Reading the interface between a minibinder and the sigma factor sigV

The target is sigV from Clostridium, one of the sigma factors that direct bacterial RNA polymerase to promoters. The binding site is mostly helical, with a nonpolar patch bordered by loop residues and positively charged side chains.

The target sequence, which may cover just one domain: MLKLRGKTLEKKFEECVTYNKEKFYRLAYTYVKNSHDAMDILQESILKGYANLSKVKDIKALDKWMSRIIVNTALDFLRRISKETVIDKESIILDKAATTSDENLSYAIDALDPELKTIIILKYFHGYTINEVADILEISVYTVKNRMHKALNLLRVDIKEV

The starting design, a 64-residue minibinder: SGALDEIIRAMGEVRRLATPEAYQTALFYALIQLDLAESPEEFEQAAQDVANYMKEVIAKLREQ

Modelled complex:
């Protein structure tokens, strides 16, 4: 009985990943700006999801739970590459230049601290409400709004310097 | 309301005068400012603030 419920959760998780694969890929991509690393982050995040399914509190919120794993995995990845060789760093920069499109983030938004940028991505690109963003990131609604205010001020400054 | 009409007109001018990157930044500035408003009064003030900001941006872009 307990093992049967575990298989049901695994099936729901697989459905969540399949349905949201493009959304999750785009979330990872906004951090690393190249397709290879974005797919690696997505794959690592799926494995972490499988390993931690027993920690899911709400099966109907698997997409939000996975978004949290992807953000943390992307941040961990960025910390790892800051210790890599110059060649690896230049490869990432060149791949970013090759993948720019009309749907890419502006320089000003991309330059925001990851905590601010993550809120913008979740709210405006993925369509989450402020309450849902707070849930995903495990922070208060008050903190989400404060980070939105900080992003607003930083974006205003960048426009004025044009 | 009237402030939203001003924002729409100003966004059109920013799109014509600015780089696509600057236009996107202005768009997200407007969306964030409006979404932080929690009452009709705050929304009207936010809309006016955004409209005024866009006029400043347009003036700066025309100087260049």
């Amino acid at each position: 009985m307990l093992k049967l419920r575990g298989k049901t959760l695994e099936k729901k998780f697989e459905e969540c990943v399949t349905y949201n694969k493009e959304k999750f890929y785009r979330l990872a991509y906004t951090y690393v700006k190249n397709s290879h690393d974005a797919m690696d982050i997505l794959q690592e995040s799926i494995l972490k999801g499988y390993a931690n399914l027993s920690k899911v509190k709400d099966i109907k919120a698997l997409d939000k739970w996975m978004s949290r794993i992807i953000v943390n995995t992307a941040l961990d990845f960025l910390r790892r590459i800051s210790k890599e060789t110059v060649i690896d760093k230049e490869s990432i920069i060149l791949d970013k230049a090759a993948t720019t499109s009309d749907e890419n983030l502006s320089y000003a938004i991309d330059a925001l601290d990851p905590e601010l940028k993550t809120i913008i991505i979740l709210k405006y690109f993925h369509g989450y409400t402020i309450n849902e963003v707070a849930d995903i990131l495990e922070i208060s609604v008050y903190t989400v709004k404060n980070r939105m205010h900080k992003a607003l001020n930083l974006l205003r400054v960048d426009i004025k310097e044009v | 309301s009237g402030a939203l009409d001003e924002i729409i007109r100003a966004m059109g001018e920013v799109r014509r005068l600015a780089t696509p990157e600057a236009y996107q930044t202005a768009l997200f500035y407007a969306l964030i400012q409006l979404d932080l408003a929690e009452s009709p009064e705050e929304f009207e003030q936010a809309a006016q603030d955004v409209a005024n900001y866009m006029k400043e941006v347009i003036a700066k872009l025309r100087e260049q």

All structures and binding outcomes here are computed predictions rather than measurements. Residues numbered up to 64 in this text are the binder's, and higher numbers are the target's. The binder lays its second helix across the site, while its third helix meets the end of the target chain. Each variant is built on the best design so far and compared with it.

What do A26G and V57I do to the strength of the complex? Prediction: They weaken it, so the starting design stays. Binder A26 in helix 2 only grazes target I159, and V57 in helix 3 rests against the same residue. The variant cannot be placed reliably on the target, so its contacts are unknown. Glycine may loosen the helix, or the larger isoleucine may crowd I159.

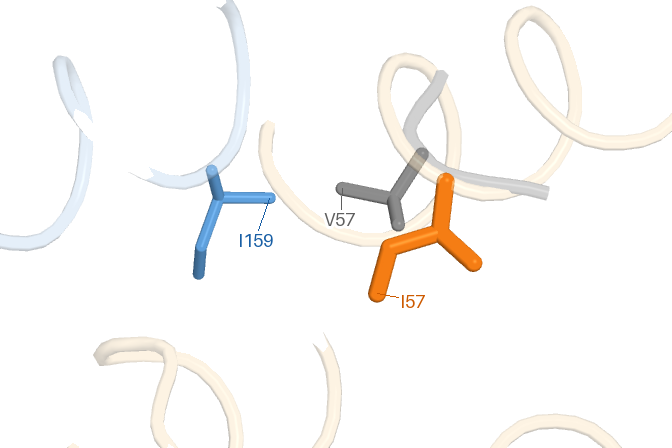
V57I is laid onto the earlier pose near target I159, with the old side chain gray, the new one orange and the target blue. In every panel, a dashed line is a polar contact in that particular model; the text counts only contacts that most of the models share.

Should the variant with Y29W and I32F be considered a downgrade from the best design so far? Prediction: Yes, a downgrade. Binder Y29 lies against target L152, R156 and I159 and hydrogen-bonds to R156, while I32 sits among target I120, Y124, M148 and L152. No dependable binding arrangement emerges for the variant. Both mutations add bulk to the middle of helix 2, which suggests that room is limited there.

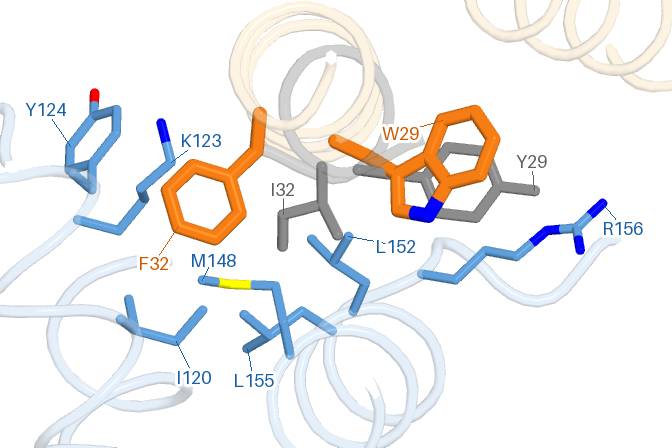
I32F and Y29W are shown with target I120, Y124, M148, L152 and R156.

If we introduce Y53D, does binding go down? Prediction: No, it goes up sharply, and the mutation is carried forward. In helix 3, Y53 leans on target R156, I159 and K160 and hydrogen-bonds to the R156 backbone. Aspartate instead forms a salt bridge with K160. Binder E56 also gains a bridge to K160 and Q33 a hydrogen bond to R156, although E21 loses its bond to the target Y107 backbone. This basic edge of the site seems to suit a negative charge better than a ring.

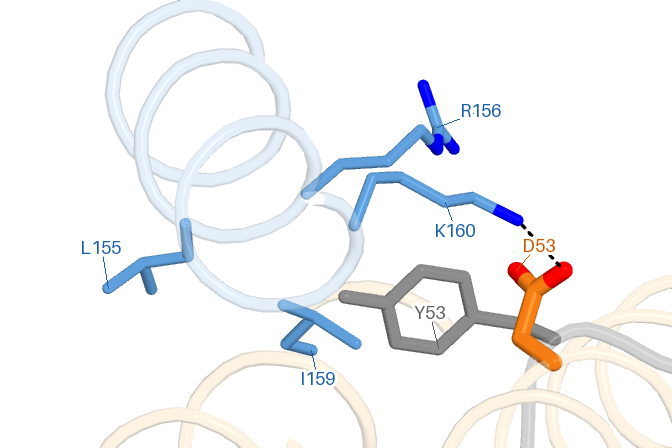
Y53D is shown with target L155, R156, I159 and K160.

Would you expect T25S and E56R to destabilize the complex? Prediction: Yes, it is likely much less stable. Binder T25 in helix 2 contacts target L155, D158 and I159, and E56 in helix 3 pairs with K160. The variant's placement is uncertain. Serine removes a packing methyl group and arginine could repel the lysine, so either may contribute.

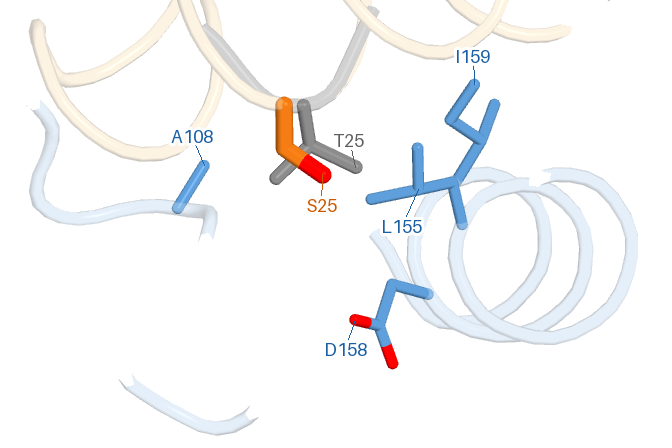
T25S is laid onto the earlier pose near target A108, L155, D158 and I159.

Gain, loss or no change from I32Y and K60Q? Prediction: A large loss. Binder I32 occupies the nonpolar patch, and K60 in helix 3 hydrogen-bonds to the backbone of target K160. There is no trustworthy structure of the new complex. A bulky, hydroxyl-bearing ring may fit poorly at position 32, but its effect cannot be separated from that of K60Q.

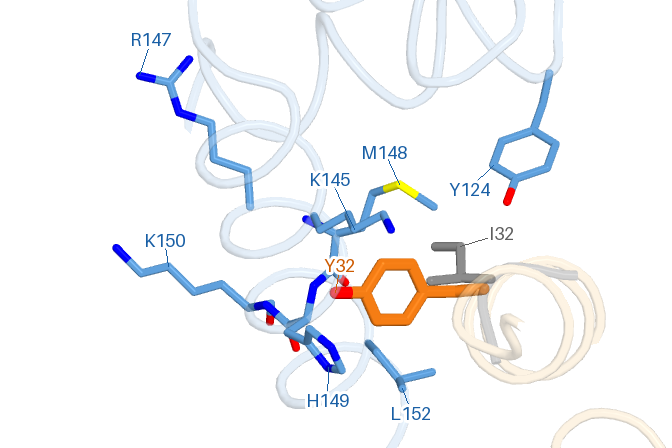
I32Y is laid onto the earlier pose near target Y124, M148, H149 and L152.

How does the variant with L36V and E38N compare with the best design so far in affinity? Prediction: It falls short. Near the end of helix 2, valine keeps leucine's contacts with target M148 and H149 but no longer reaches K145. In the following loop, asparagine replaces the E38 salt bridge to K145 with a hydrogen bond. A looser hold on that lysine is a plausible cause, and both mutations are involved in it.

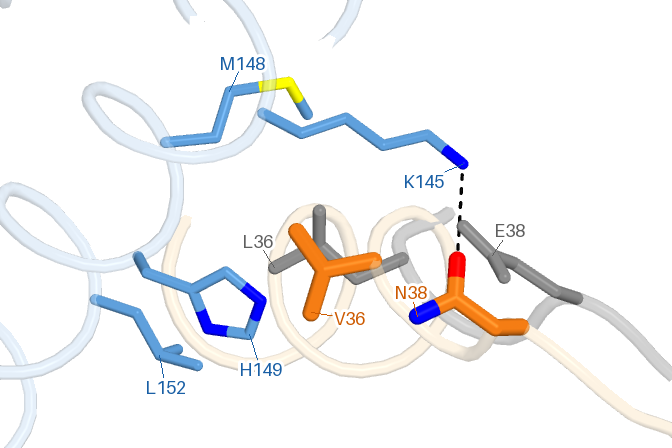
L36V and E38N are shown with target K145, M148, H149 and L152.

What does Q24M do to the strength of the complex? Prediction: It weakens it. Early in helix 2, Q24 rests against S106 in a target loop, whereas methionine contacts target F125 instead. The new nonpolar contact apparently does not make up for removing a polar amide from beside the loop.

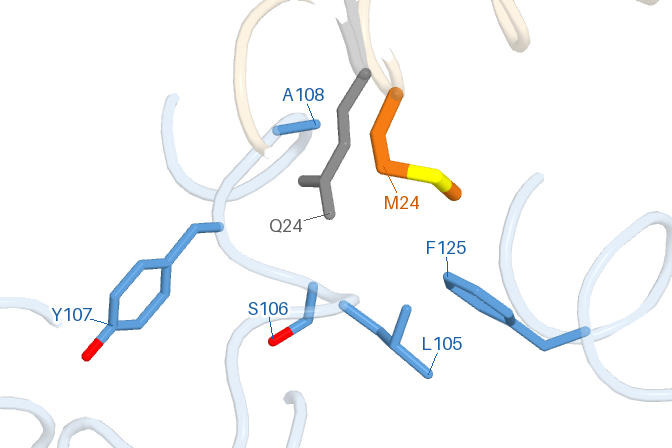
Q24M is shown with target L105, S106, Y107, A108 and F125.

Is the variant with E21S and A22L a downgrade from the best design so far? Prediction: No, an upgrade, and both mutations are kept. At the start of helix 2, E21 lies against target Y107, while the smaller serine only brushes Y107 and A108. A22 has no lasting target contact, but leucine reaches V162. Binder Q64 loses its hydrogen bond to the V162 backbone. The added nonpolar contact may help, though removing the glutamate could matter too.

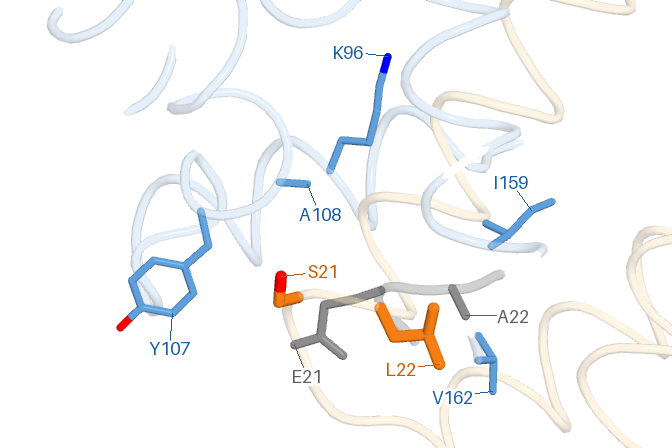
E21S and A22L are shown with target Y107, A108, I159 and V162.

If we introduce E56D, does binding go down? Prediction: No, it holds about steady, and E56 stays. The shorter aspartate loses the salt bridge to target K160, and the binder shifts position. That bridge seems dispensable, perhaps because binder D53 also offers a negative charge nearby.

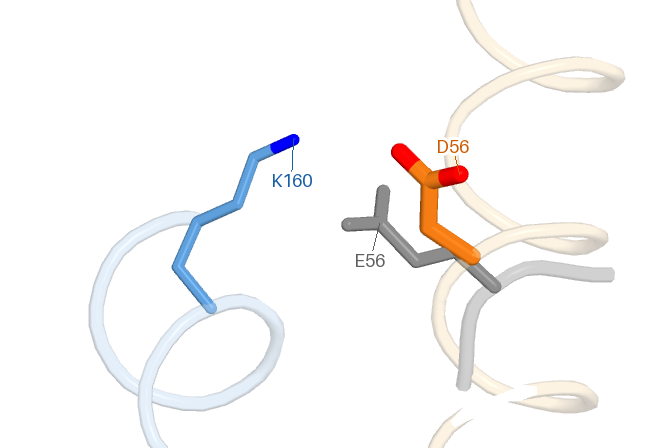
E56D is shown with target K160.

Would you expect Q24I and L31V to destabilize the complex? Prediction: Yes, it is likely destabilized. In the best design so far, Q24 hydrogen-bonds to the backbone of target A108. An isoleucine side chain cannot do so, and it rests on S106 instead. Binder position 31 touches target Y124 as either leucine or valine. Binder S21 and T25 gain hydrogen bonds and L22 reaches target I159, apparently without compensating. As with Q24M, the missing amide is a suspect, although L31V may share the cost.

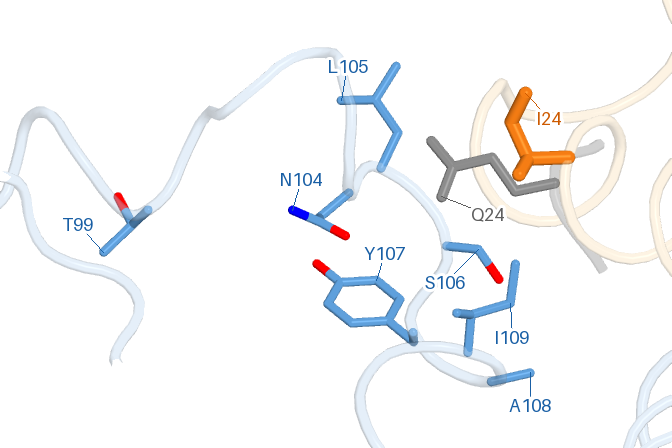
Q24I is shown with target N104, L105, S106, Y107 and A108.

Gain, loss or no change from Y29R and Q64R? Prediction: A large loss. Binder Y29 spans target L152, R156 and I159. Arginine contacts L152 and L155 and bonds to the L152 backbone, but leaves R156 and I159. At the binder's tip, R64 gives up a faint contact with target V162. The binder shifts, gaining contacts with target N104 and L105, while T25 leaves L155 and I159 and Q33 loses its bond to R156. Added positive charge may be unwelcome along this basic edge.

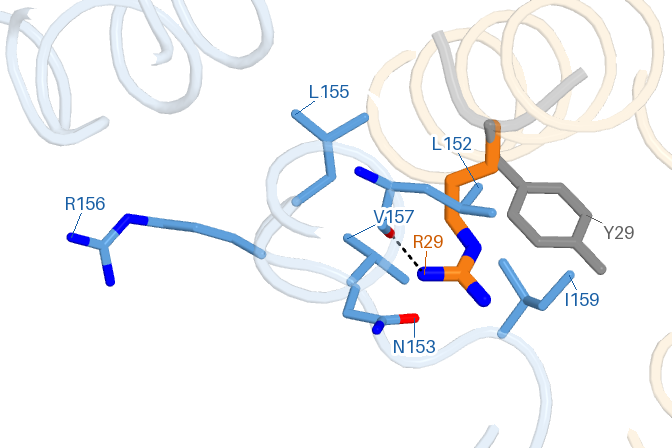
Y29R is shown with target L152, L155, R156 and I159.

How does the S21A variant compare with the best design so far in affinity? Prediction: It matches it closely, and S21 stays. Serine skims target Y107 and A108, while alanine settles against Y107 as the binder shifts. The serine hydroxyl appears to add little in this design.

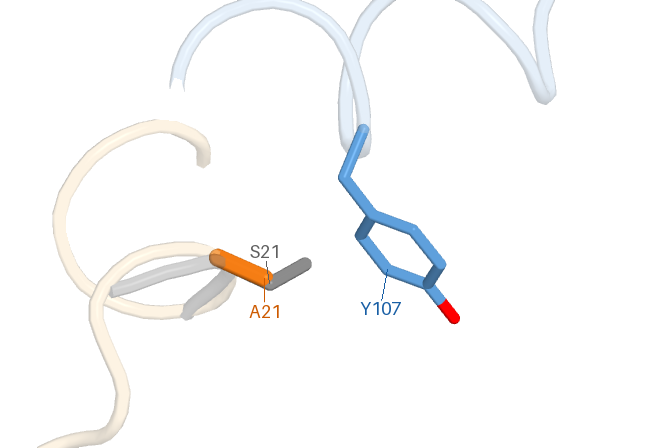
S21A is shown near target Y107, with the old binder laid onto the new pose.

What do I32Y and M54Y do to the strength of the complex? Prediction: They weaken it greatly. Before the change, binder I32 sits in the patch around target Y124 and M148, and M54 in helix 3 touches I159. The new contacts cannot be established. This is another loss with an aromatic ring at position 32, consistent with crowding, but again a second mutation clouds the cause.

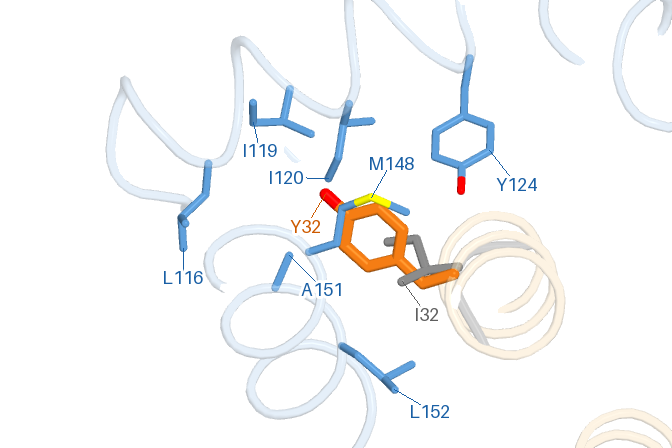
I32Y is laid onto the earlier pose near target I120, Y124, M148 and L152.

Should the L36E variant be considered a downgrade from the best design so far? Prediction: Yes, a severe one. Binder L36 nestles against target K145, M148 and H149, and the variant finds no convincing fit. Glutamate might look like a partner for the lysine, but the position seems to need nonpolar packing. Partly burying a charge beside M148 would probably be costly.

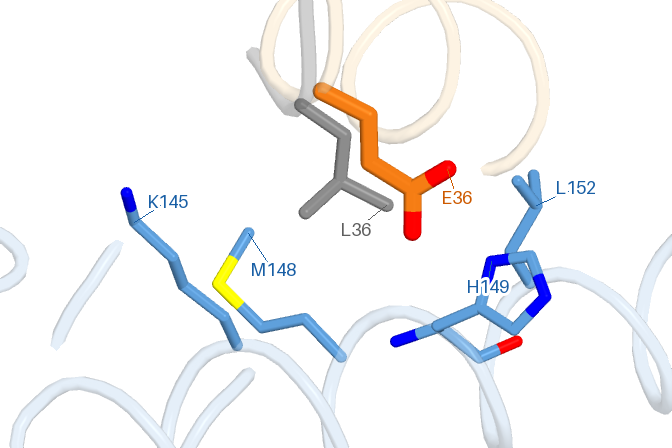
L36E is shown with target K145, M148, H149 and L152.

If we introduce S21V and Y29E, does binding go down? Prediction: Yes, it drops steeply. Binder S21 makes only glancing contact with target Y107 and A108, whereas Y29 covers L152, R156 and I159. Where the variant would sit is unclear. Glutamate could attract R156 but lacks the ring's broad packing surface, which may explain the drop, though valine could also contribute.

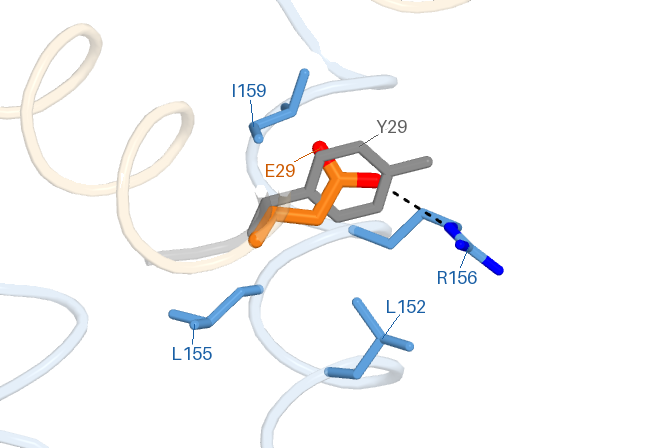
Y29E is shown with target L152, L155, R156 and I159.

Would you expect F28I and I32G to destabilize the complex? Prediction: No, it is likely far more stable, and both mutations are carried forward. In helix 2, I28 keeps the phenylalanine's contacts with target I109, I120, Y124 and F125. G32 gives up all side-chain packing, but its backbone hydrogen-bonds to Y124.

The binder also shifts. Its S21 now touches target S106 and bonds to the Y107 backbone, and L22 reaches I159. Meanwhile, binder Q33 loses its bond to R156 and D35 its packing against Y124. Smaller side chains may let the helix settle closer to the target, but neither mutation can be credited alone.

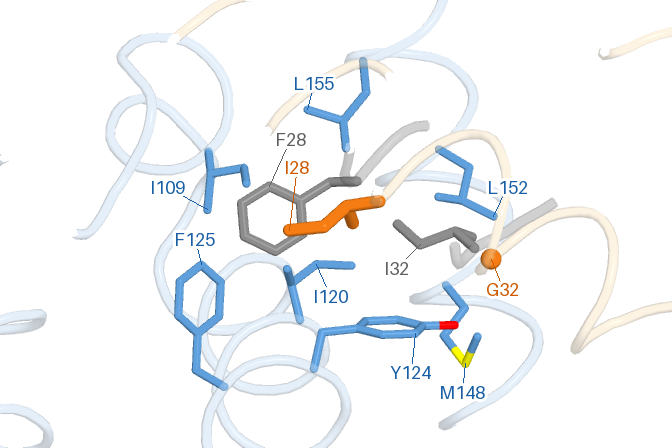
F28I and I32G are shown with target I109, I120, Y124, F125, M148 and L152.

Gain, loss or no change from I28L and Y29L? Prediction: A large loss. Binder L28 keeps target I109, I120 and Y124 but misses F125. L29 retains tyrosine's packing partners but loses the hydrogen bond to target R156. Binder E56 gains packing against K160, while G32 loses its bond to Y124 and Q33 its contact with L152. Modest changes of shape seem able to disturb neighboring parts of the helix.

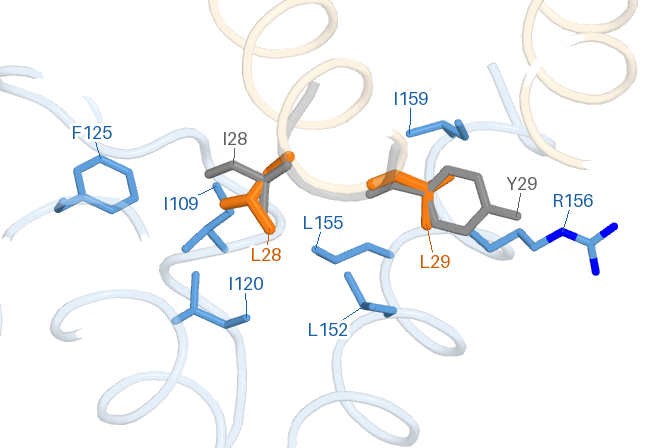
I28L and Y29L are shown with target I109, I120, F125, L152, R156 and I159.

How does the variant with Y29L and Q64M compare with the best design so far in affinity? Prediction: It falls short. Binder L29 again packs without bonding to target R156, and again G32 loses its bond to Y124 and Q33 its contact with L152. M64 meets target V162 more fully than glutamine does, and binder Q33 regains a bond to R156, but these additions apparently do not compensate.

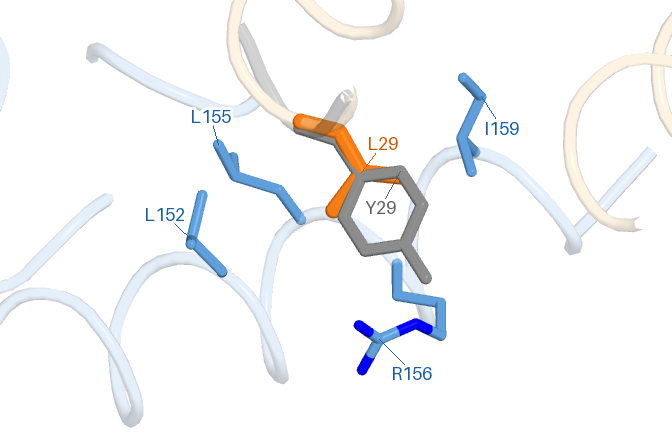
Y29L is shown with target L152, L155, R156 and I159.

What does Q64M alone do to the strength of the complex? Prediction: Nothing notable, so Q64 stays. Glutamine and methionine both merely graze target V162 from the binder's tip. This points to Y29L as the source of the preceding variant's loss.

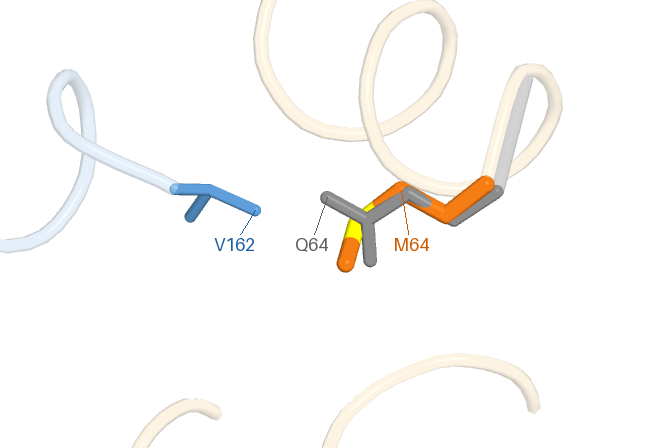
Q64M is shown with target V162.

The best design overall carries E21S, A22L, F28I, I32G and Y53D. Its interface is modeled with confidence, and it is predicted to bind far better than the start.

Its sequence: SGALDEIIRAMGEVRRLATPSLYQTALIYALGQLDLAESPEEFEQAAQDVANDMKEVIAKLREQ

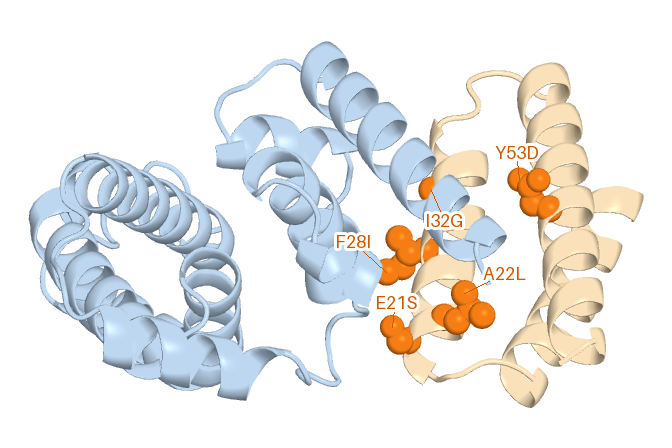
The whole final complex is shown with the target pale blue, the binder pale orange and the side chains that differ from the start as orange spheres.

For this target, the predictions favor a closely fitting helix 2 with little bulk at its center. Binder I28 covers target I109, I120, Y124 and F125, paired with G32, whose backbone bonds to Y124. Position 29 favors tyrosine, which both packs along the target helix and bonds to R156. Position 36 favors leucine against M148 and H149, and position 24 a glutamine that can bond to the backbone of the target loop. A small residue at 21, leucine at 22 and threonine at 25 complete that end of the helix.

Around this core, the predictions favor acidic binder residues facing the target's basic ones. D53, which bridges to R156 and K160 in the final design, has the clearest support, while D35 pairs with K123 and E38 with K145. Positions 21, 56 and 64 tolerate some change. The choices to avoid are a charge at 36, a nonpolar replacement at 24 and replacing the tyrosine at 29. Paired mutations also warn against aromatic rings at 32 and added positive charge near target R156 and K160.